Designing a minibinder against a DUF3293 domain-containing protein

The binder covers a patch of a DUF3293 domain-containing protein from Pseudomonadota made up of a largely hydrophobic helix face, a strand near the C-terminus and the neighboring loops. It is a 71-residue minibinder that meets this surface with its second and third helices.

Target sequence: MLAQTAIPAETIEAYLKTDYRFGQGTDLITLHINTRSEALSQLYTSSGYTCGAFITTYNPCGQAQSLATNEAAHARLREKLNTLSPRVIEGAGADPSRNWPEEKSFFALGIDLETAKSLSICYKQNAIVWVGADAVPKLILLR

Starting binder: SRAEELLDELERFIKDNPKYGDAARQVAEMMKAAAKAGDKEKVAIYLKVLRVQFEDDPEMRRYLDAIRRSL

This is the structural model for those sequences.
Amino acid sequence: MLAQTAIPAETIEAYLKTDYRFGQGTDLITLHINTRSEALSQLYTSSGYTCGAFITTYNPCGQAQSLATNEAAHARLREKLNTLSPRVIEGAGADPSRNWPEEKSFFALGIDLETAKSLSICYKQNAIVWVGADAVPKLILLR
Amino acid sequence: SRAEELLDELERFIKDNPKYGDAARQVAEMMKAAAKAGDKEKVAIYLKVLRVQFEDDPEMRRYLDAIRRSL
């Protein structure tokens, strides 16, 4: 029902300009759609993996939910990702214009694209960000 | 114009093929609106979104490549 509405143009624009952050302190990596990340390329080299996905469960279908609901879904996603990815790193999507609050997310190192898509469809997300060996983040729309 | 005709054809192609989701239709509509506004930067961004989404879809790629050449 709610998952059947089209993704608003403004939402797609927001995805394209979002800061996709993961890690902490000096290990913080910030990704931008279509911009190569040297930091991620170095992580791939040191870890031996060549792909990863940025995934969230916050606000399924773009519908705002309570913090408690979003946090519970985030914890469940962490458990599931730990069975699918050798290294799950806490992250957040952030609006550089501060028009919306940060959404907790994960960067799942070593997860393949189809697995990331299937999982995120189950969580009713509009999109994921996938990054292959070229370290260039790509927006993947799920509907 | 030729670009507008190709964008209309893309929208029709998406509508006629149920395997394409609402996101494909929405991005195609955004690209057409950007083209009418003369916003070449947004057209290129939206075209890239569809090219990435449908990298392994040769029929969609033919539409997208024709649109790119018309700009």

All structures here are computed, and every verdict on binding is a prediction from a modelled interface, not a measurement.

1. What does D22W+Q26W do to the starting design? Both binder residues sit on helix 2, where Asp22 grazes target Gln4, Thr5, Ala6 and Arg143, and Gln26 brushes target Ile7, Pro8, Ala9 and Ile12. Prediction: The modelled interface deteriorates sharply. No reliable binding pose emerges. Two tryptophans may be too bulky here, although this step cannot separate their effects.

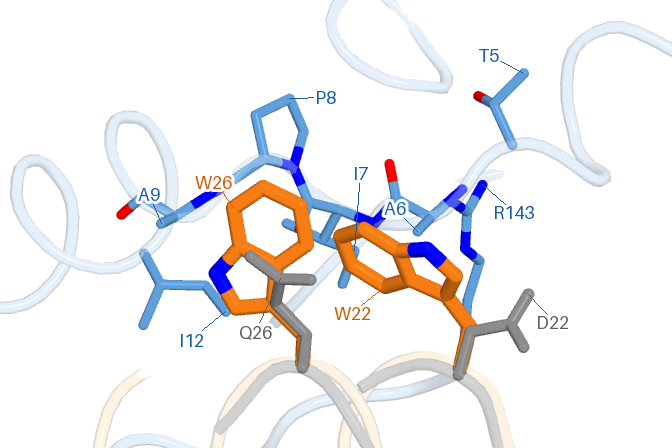
D22W+Q26W is laid onto the earlier pose near target Ala6, Ala9, Ile12 and Arg143, with old side chains gray, new ones orange and target residues blue. Dashes in these pictures mark polar contacts in a single prediction; the text follows the consensus of the predictions, so the two can differ.

2. Binder Val49, on helix 3, rests against target Leu16. How does V49A fare? Prediction: The substitution is computed to be highly unfavorable. The binder can no longer be placed with confidence, which suggests that valine's two extra carbons provide important hydrophobic packing.

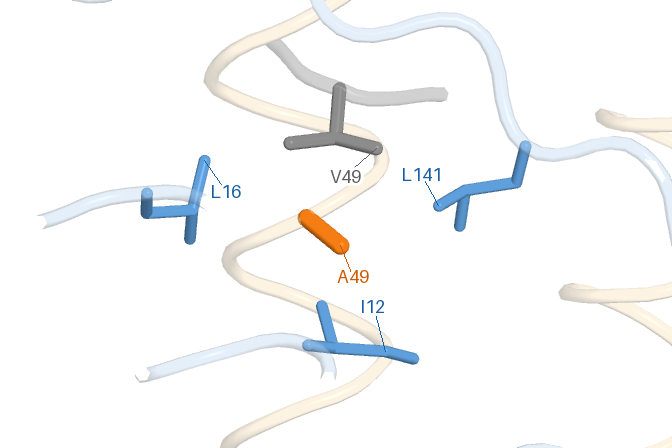
V49A is shown with target Ile12, Leu16 and Leu141.

3. What follows from D22S, given that binder Asp22 only skims the target's N-terminal loop and Arg143? Prediction: Predicted affinity rises, and this variant becomes the running best. Ser22 sits against target Ala6 and forms a hydrogen bond with the backbone of Arg143. A small, neutral hydroxyl probably fits closer to that backbone than a carboxylate can.

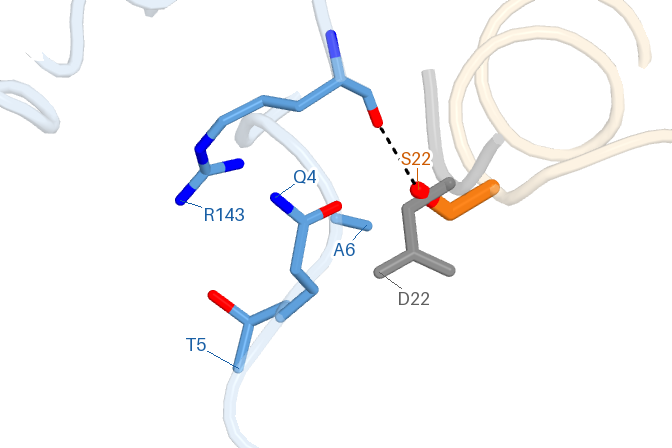
D22S is shown with target Gln4, Thr5, Ala6 and Arg143.

4. Binder Ser70, on helix 4, has no lasting contact with the target. Does S70G matter? Prediction: The modelled interface is essentially unchanged, and the substitution is not kept. Glycine makes no steady contact either, as might be expected so far from the binding face.

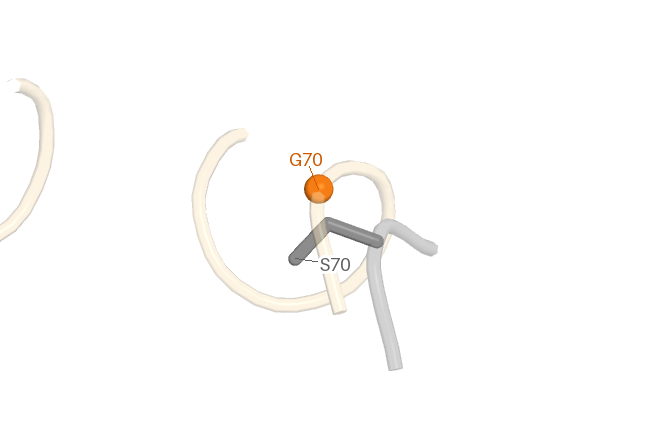
S70G is shown with no target residue close enough to draw.

5. In the running best, binder Gln26 hydrogen-bonds to the backbone of target Ile7 and lies against Ala9 and Ile12. What is the effect of Q26E? Prediction: It is predicted to weaken binding greatly. No dependable pose is found. Glutamate has a similar shape but cannot donate a hydrogen bond, and its charge is probably costly to bury beside nonpolar residues.

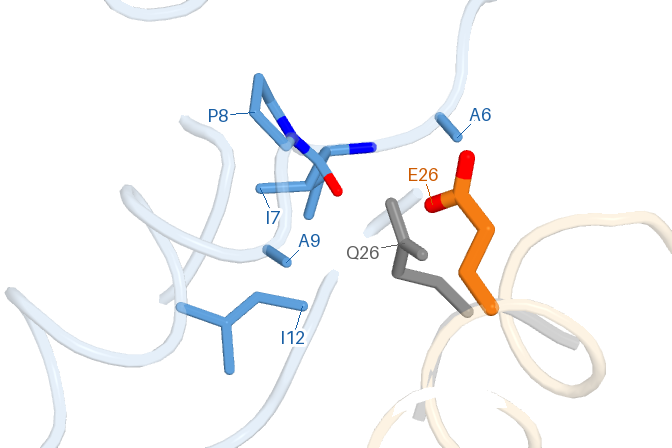
Q26E is overlaid on the earlier pose near target Ile7, Ala9 and Ile12.

6. How does Q26V fare, replacing the same glutamine that touches target Ile7, Ala9 and Ile12? Prediction: The modelled interface improves, and Q26V joins D22S in the running best. Val26 contacts target Ala9 and gives up the hydrogen bond. A compact hydrophobic group seems to suit this spot better than a flexible amide.

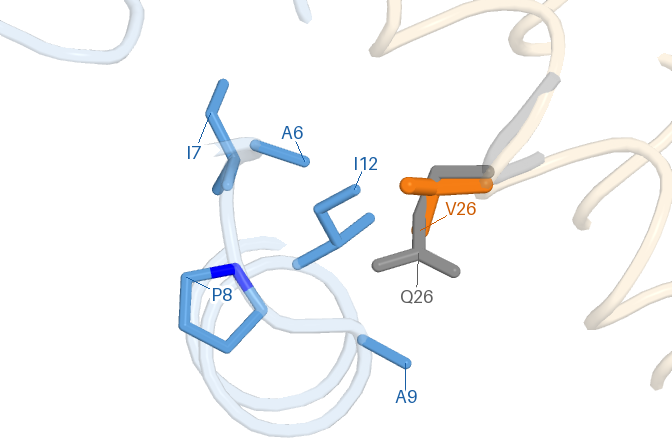
Q26V is shown with target Ile7, Ala9 and Ile12.

7. Binder Ala23, on helix 2, nestles against target Leu141. What does A23V bring? Prediction: Predicted affinity stays about level, so the running best keeps alanine. Valine touches the same leucine, apparently fitting without adding useful packing.

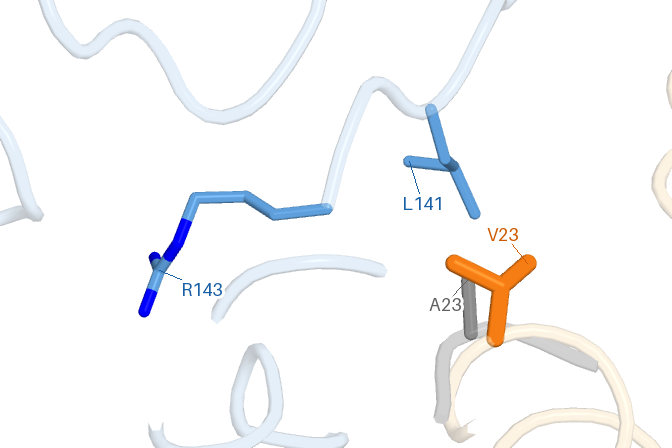
A23V is shown with target Leu141 and Arg143.

8. What happens with M30N, where the binder's helix 2 methionine lies across target Ala9, Ile12 and Glu13? Prediction: Predicted affinity falls steeply. Asn30 reaches only Ala9, and a backbone hydrogen bond gained between binder Ala23 and target Arg143 does not compensate. The short, polar side chain likely leaves bare a surface that methionine covers.

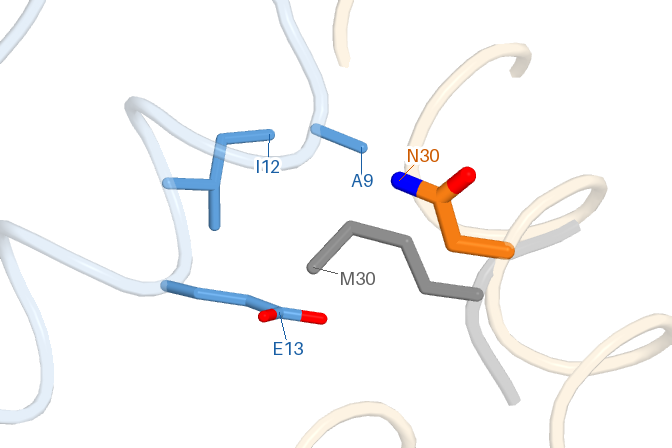
M30N is shown with target Ala9, Ile12 and Glu13.

9. Binder Val26 leans on target Ala9. How does the design respond to V26Y? Prediction: The change is computed to be strongly unfavorable. The model finds no convincing arrangement of the complex, plausibly because an aromatic ring needs more room than the two helices leave between them.

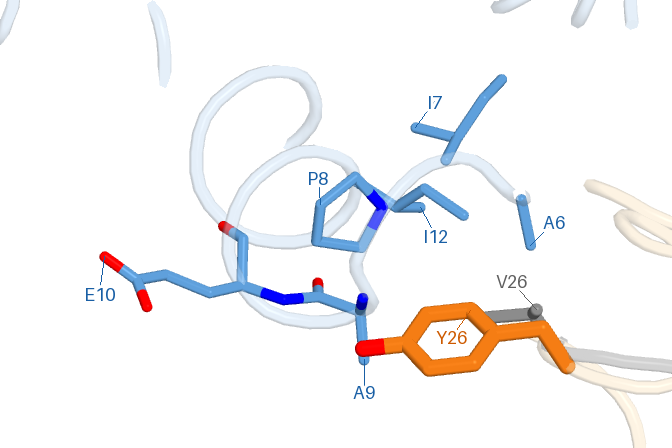
V26Y is overlaid on the earlier pose near target Ala6, Ala9 and Ile12.

10. What comes of S22W, which replaces the binder serine that touches target Ala6 and bonds to the Arg143 backbone? Prediction: The modelled interface deteriorates severely. Trp22 lies against target Gln4 and Ala6, but the hydrogen bond is gone. Added bulk appears to be a poor substitute for serine's close polar fit.

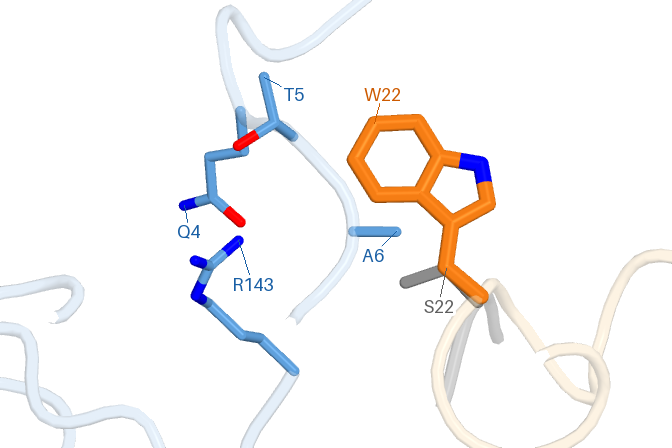
S22W is shown with target Gln4, Thr5, Ala6 and Arg143.

11. Binder Gln53, on helix 3, presses against target Leu141 and hydrogen-bonds to its backbone. What does Q53L do? Prediction: It is predicted to weaken binding substantially. The variant has no trustworthy pose. Leucine's side chain cannot form hydrogen bonds, so it may leave a backbone group on the target strand without a partner.

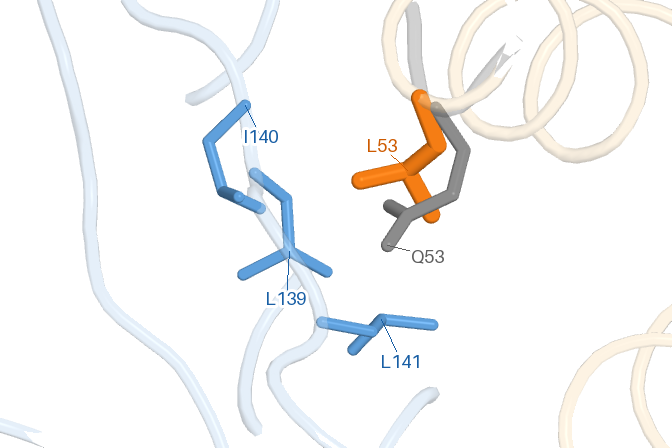
Q53L is overlaid on the earlier pose near target Leu139, Ile140 and Leu141.

12. How does A23E play out at the binder alanine that contacts target Leu141? Prediction: Predicted affinity falls by a wide margin. The binder adopts a different pose, with Glu23 against target Cys122 and Lys124. The original site beside leucine probably cannot accommodate a longer, charged group.

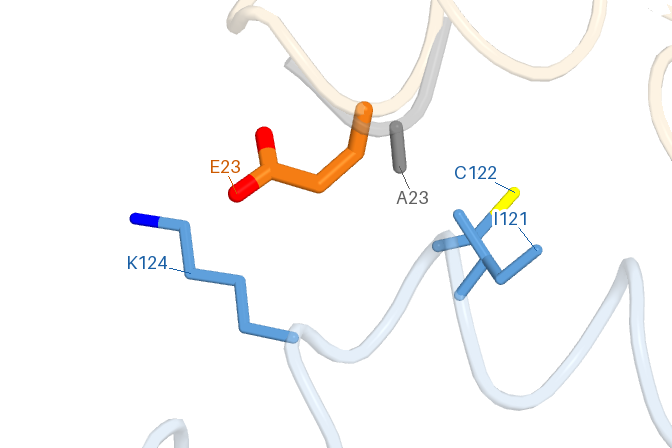
A23E is shown near target Ile121, Cys122 and Lys124, with the old binder laid onto the new pose.

13. On binder helix 3, Ile45 meets target Leu16 and Val52 meets target Lys138. What is the result of I45H+V52T? Prediction: The pair is computed to be very unfavorable. The binder's placement becomes uncertain. Both substitutions add polarity where nonpolar packing may be needed, but neither can be blamed alone.

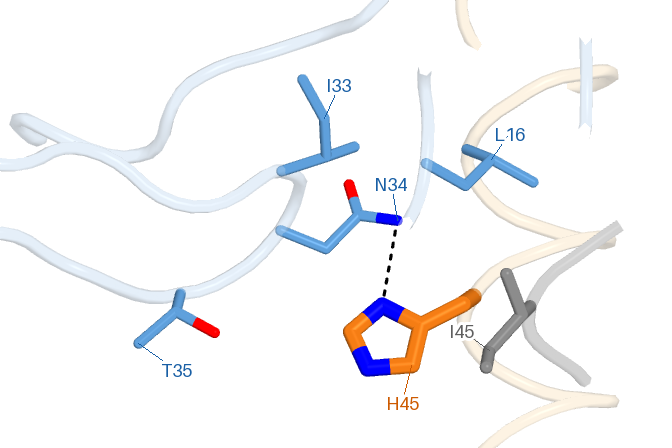
I45H is shown with target Leu16, Ile33, Asn34 and Thr35.

14. Binder Leu7 and Phe13, on helix 1, make no persistent contact with the target. Does L7I+F13V matter? Prediction: The pair is predicted to strengthen binding, and both substitutions enter the running best. Neither new residue touches the target steadily, so contacts do not explain the gain. The binder's own helices might pack differently, and the contribution of each substitution is unknown.

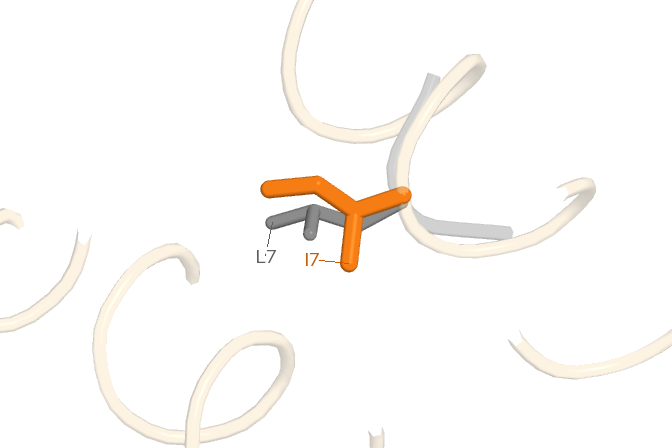
L7I is shown with no target residue close enough to draw.

15. What about Q53N, which shortens the binder glutamine that touches target Leu141 and bonds to its backbone? Prediction: The change is computed to be roughly neutral, and glutamine stays. Asn53 retains the packing and hydrogen-bonds to the backbones of target Leu139 and Leu141. Taken with Q53L, this suggests that the amide matters more than its reach.

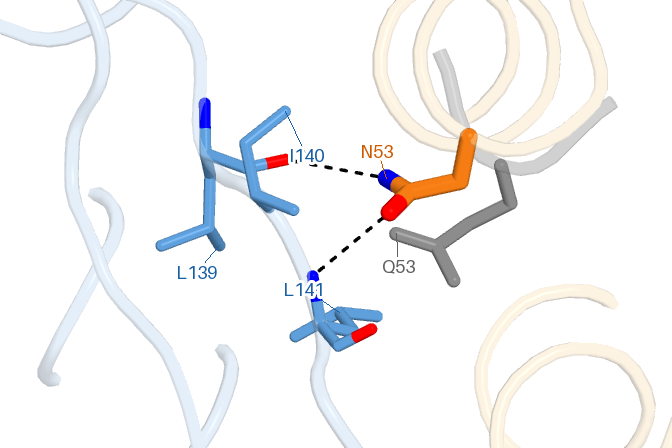
Q53N is shown with target Leu139, Ile140 and Leu141.

16. Binder Tyr46, on helix 3, hydrogen-bonds to target Glu13 and lies against both Glu13 and Leu16. How does Y46H fare? Prediction: The modelled interface deteriorates drastically. No well-defined pose remains. Histidine is smaller and more polar, and probably cannot reach the glutamate while also covering the leucine.

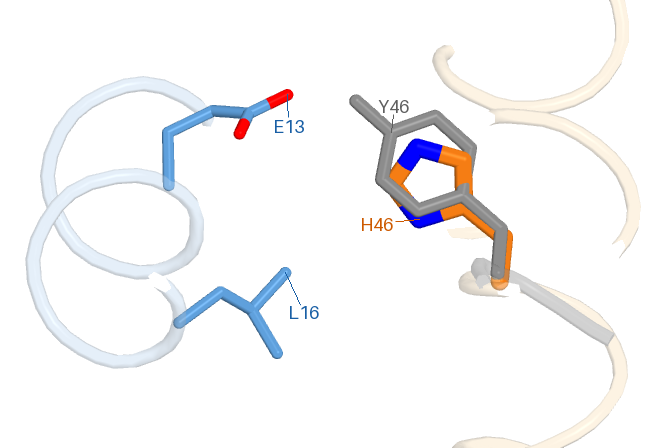
Y46H is overlaid on the earlier pose near target Glu13 and Leu16.

17. In the running best, binder Val26 touches target Ala9 and Ile12. What does the added carbon of V26I do? Prediction: Predicted affinity falls, though less than with tyrosine, and valine is retained. Ile26 keeps both contacts and adds target Ala6, while binder Tyr46 loses its packing against target Glu13. The larger residue may nudge the binder enough to loosen the fit elsewhere.

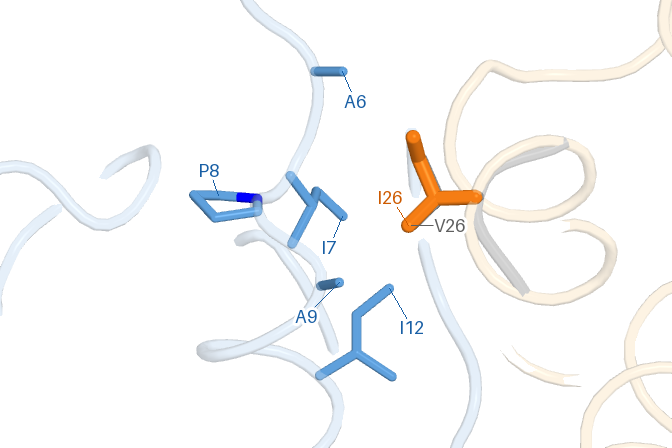
V26I is shown with target Ala6, Ala9 and Ile12.

The best design overall carries L7I+F13V+D22S+Q26V. Its interface is modelled with confidence, and it is predicted to bind far better than the starting design.

Final binder: SRAEELIDELERVIKDNPKYGSAARVVAEMMKAAAKAGDKEKVAIYLKVLRVQFEDDPEMRRYLDAIRRSL

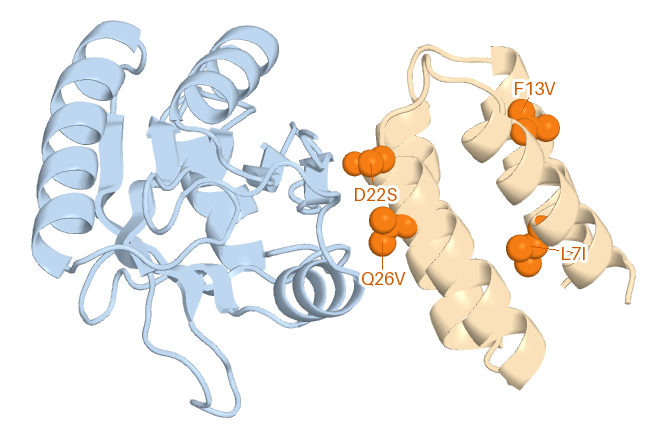
The final complex shows the target in pale blue and the binder in pale orange, with side chains that differ from the start as orange spheres.

On binder helix 2, the predictions favor a close fit: serine at 22 to bond with the backbone of target Arg143, alanine or valine at 23 against target Leu141, and a compact valine at 26 over target Ala9 and Ile12. Binder Val27 also touches that isoleucine, and the long, nonpolar Met30 spans target Ala9, Ile12 and Glu13.

On binder helix 3, they favor tyrosine at 46 to engage target Glu13 and Leu16, and an amide at 53 to bond with the target strand. Binder Ile45, Lys48 and Val52 cover target Leu16, Asn34 and Lys138, respectively. Binder Val49 also seems worth keeping, although the evidence comes from the starting design. Away from the interface, the two helix 1 substitutions are favored as a pair.

The predictions argue against tryptophan at binder position 22, hydrophobic residues larger than valine at 26, and glutamate at 23 or 26. They also disfavor shorter, more polar residues at 30 or 46, making 45 and 52 polar together, and exchanging the amide at 53 for leucine. Overall, they favor snug hydrophobic packing on the target helix, flanked by neutral hydrogen-bonding groups that meet the target's backbone.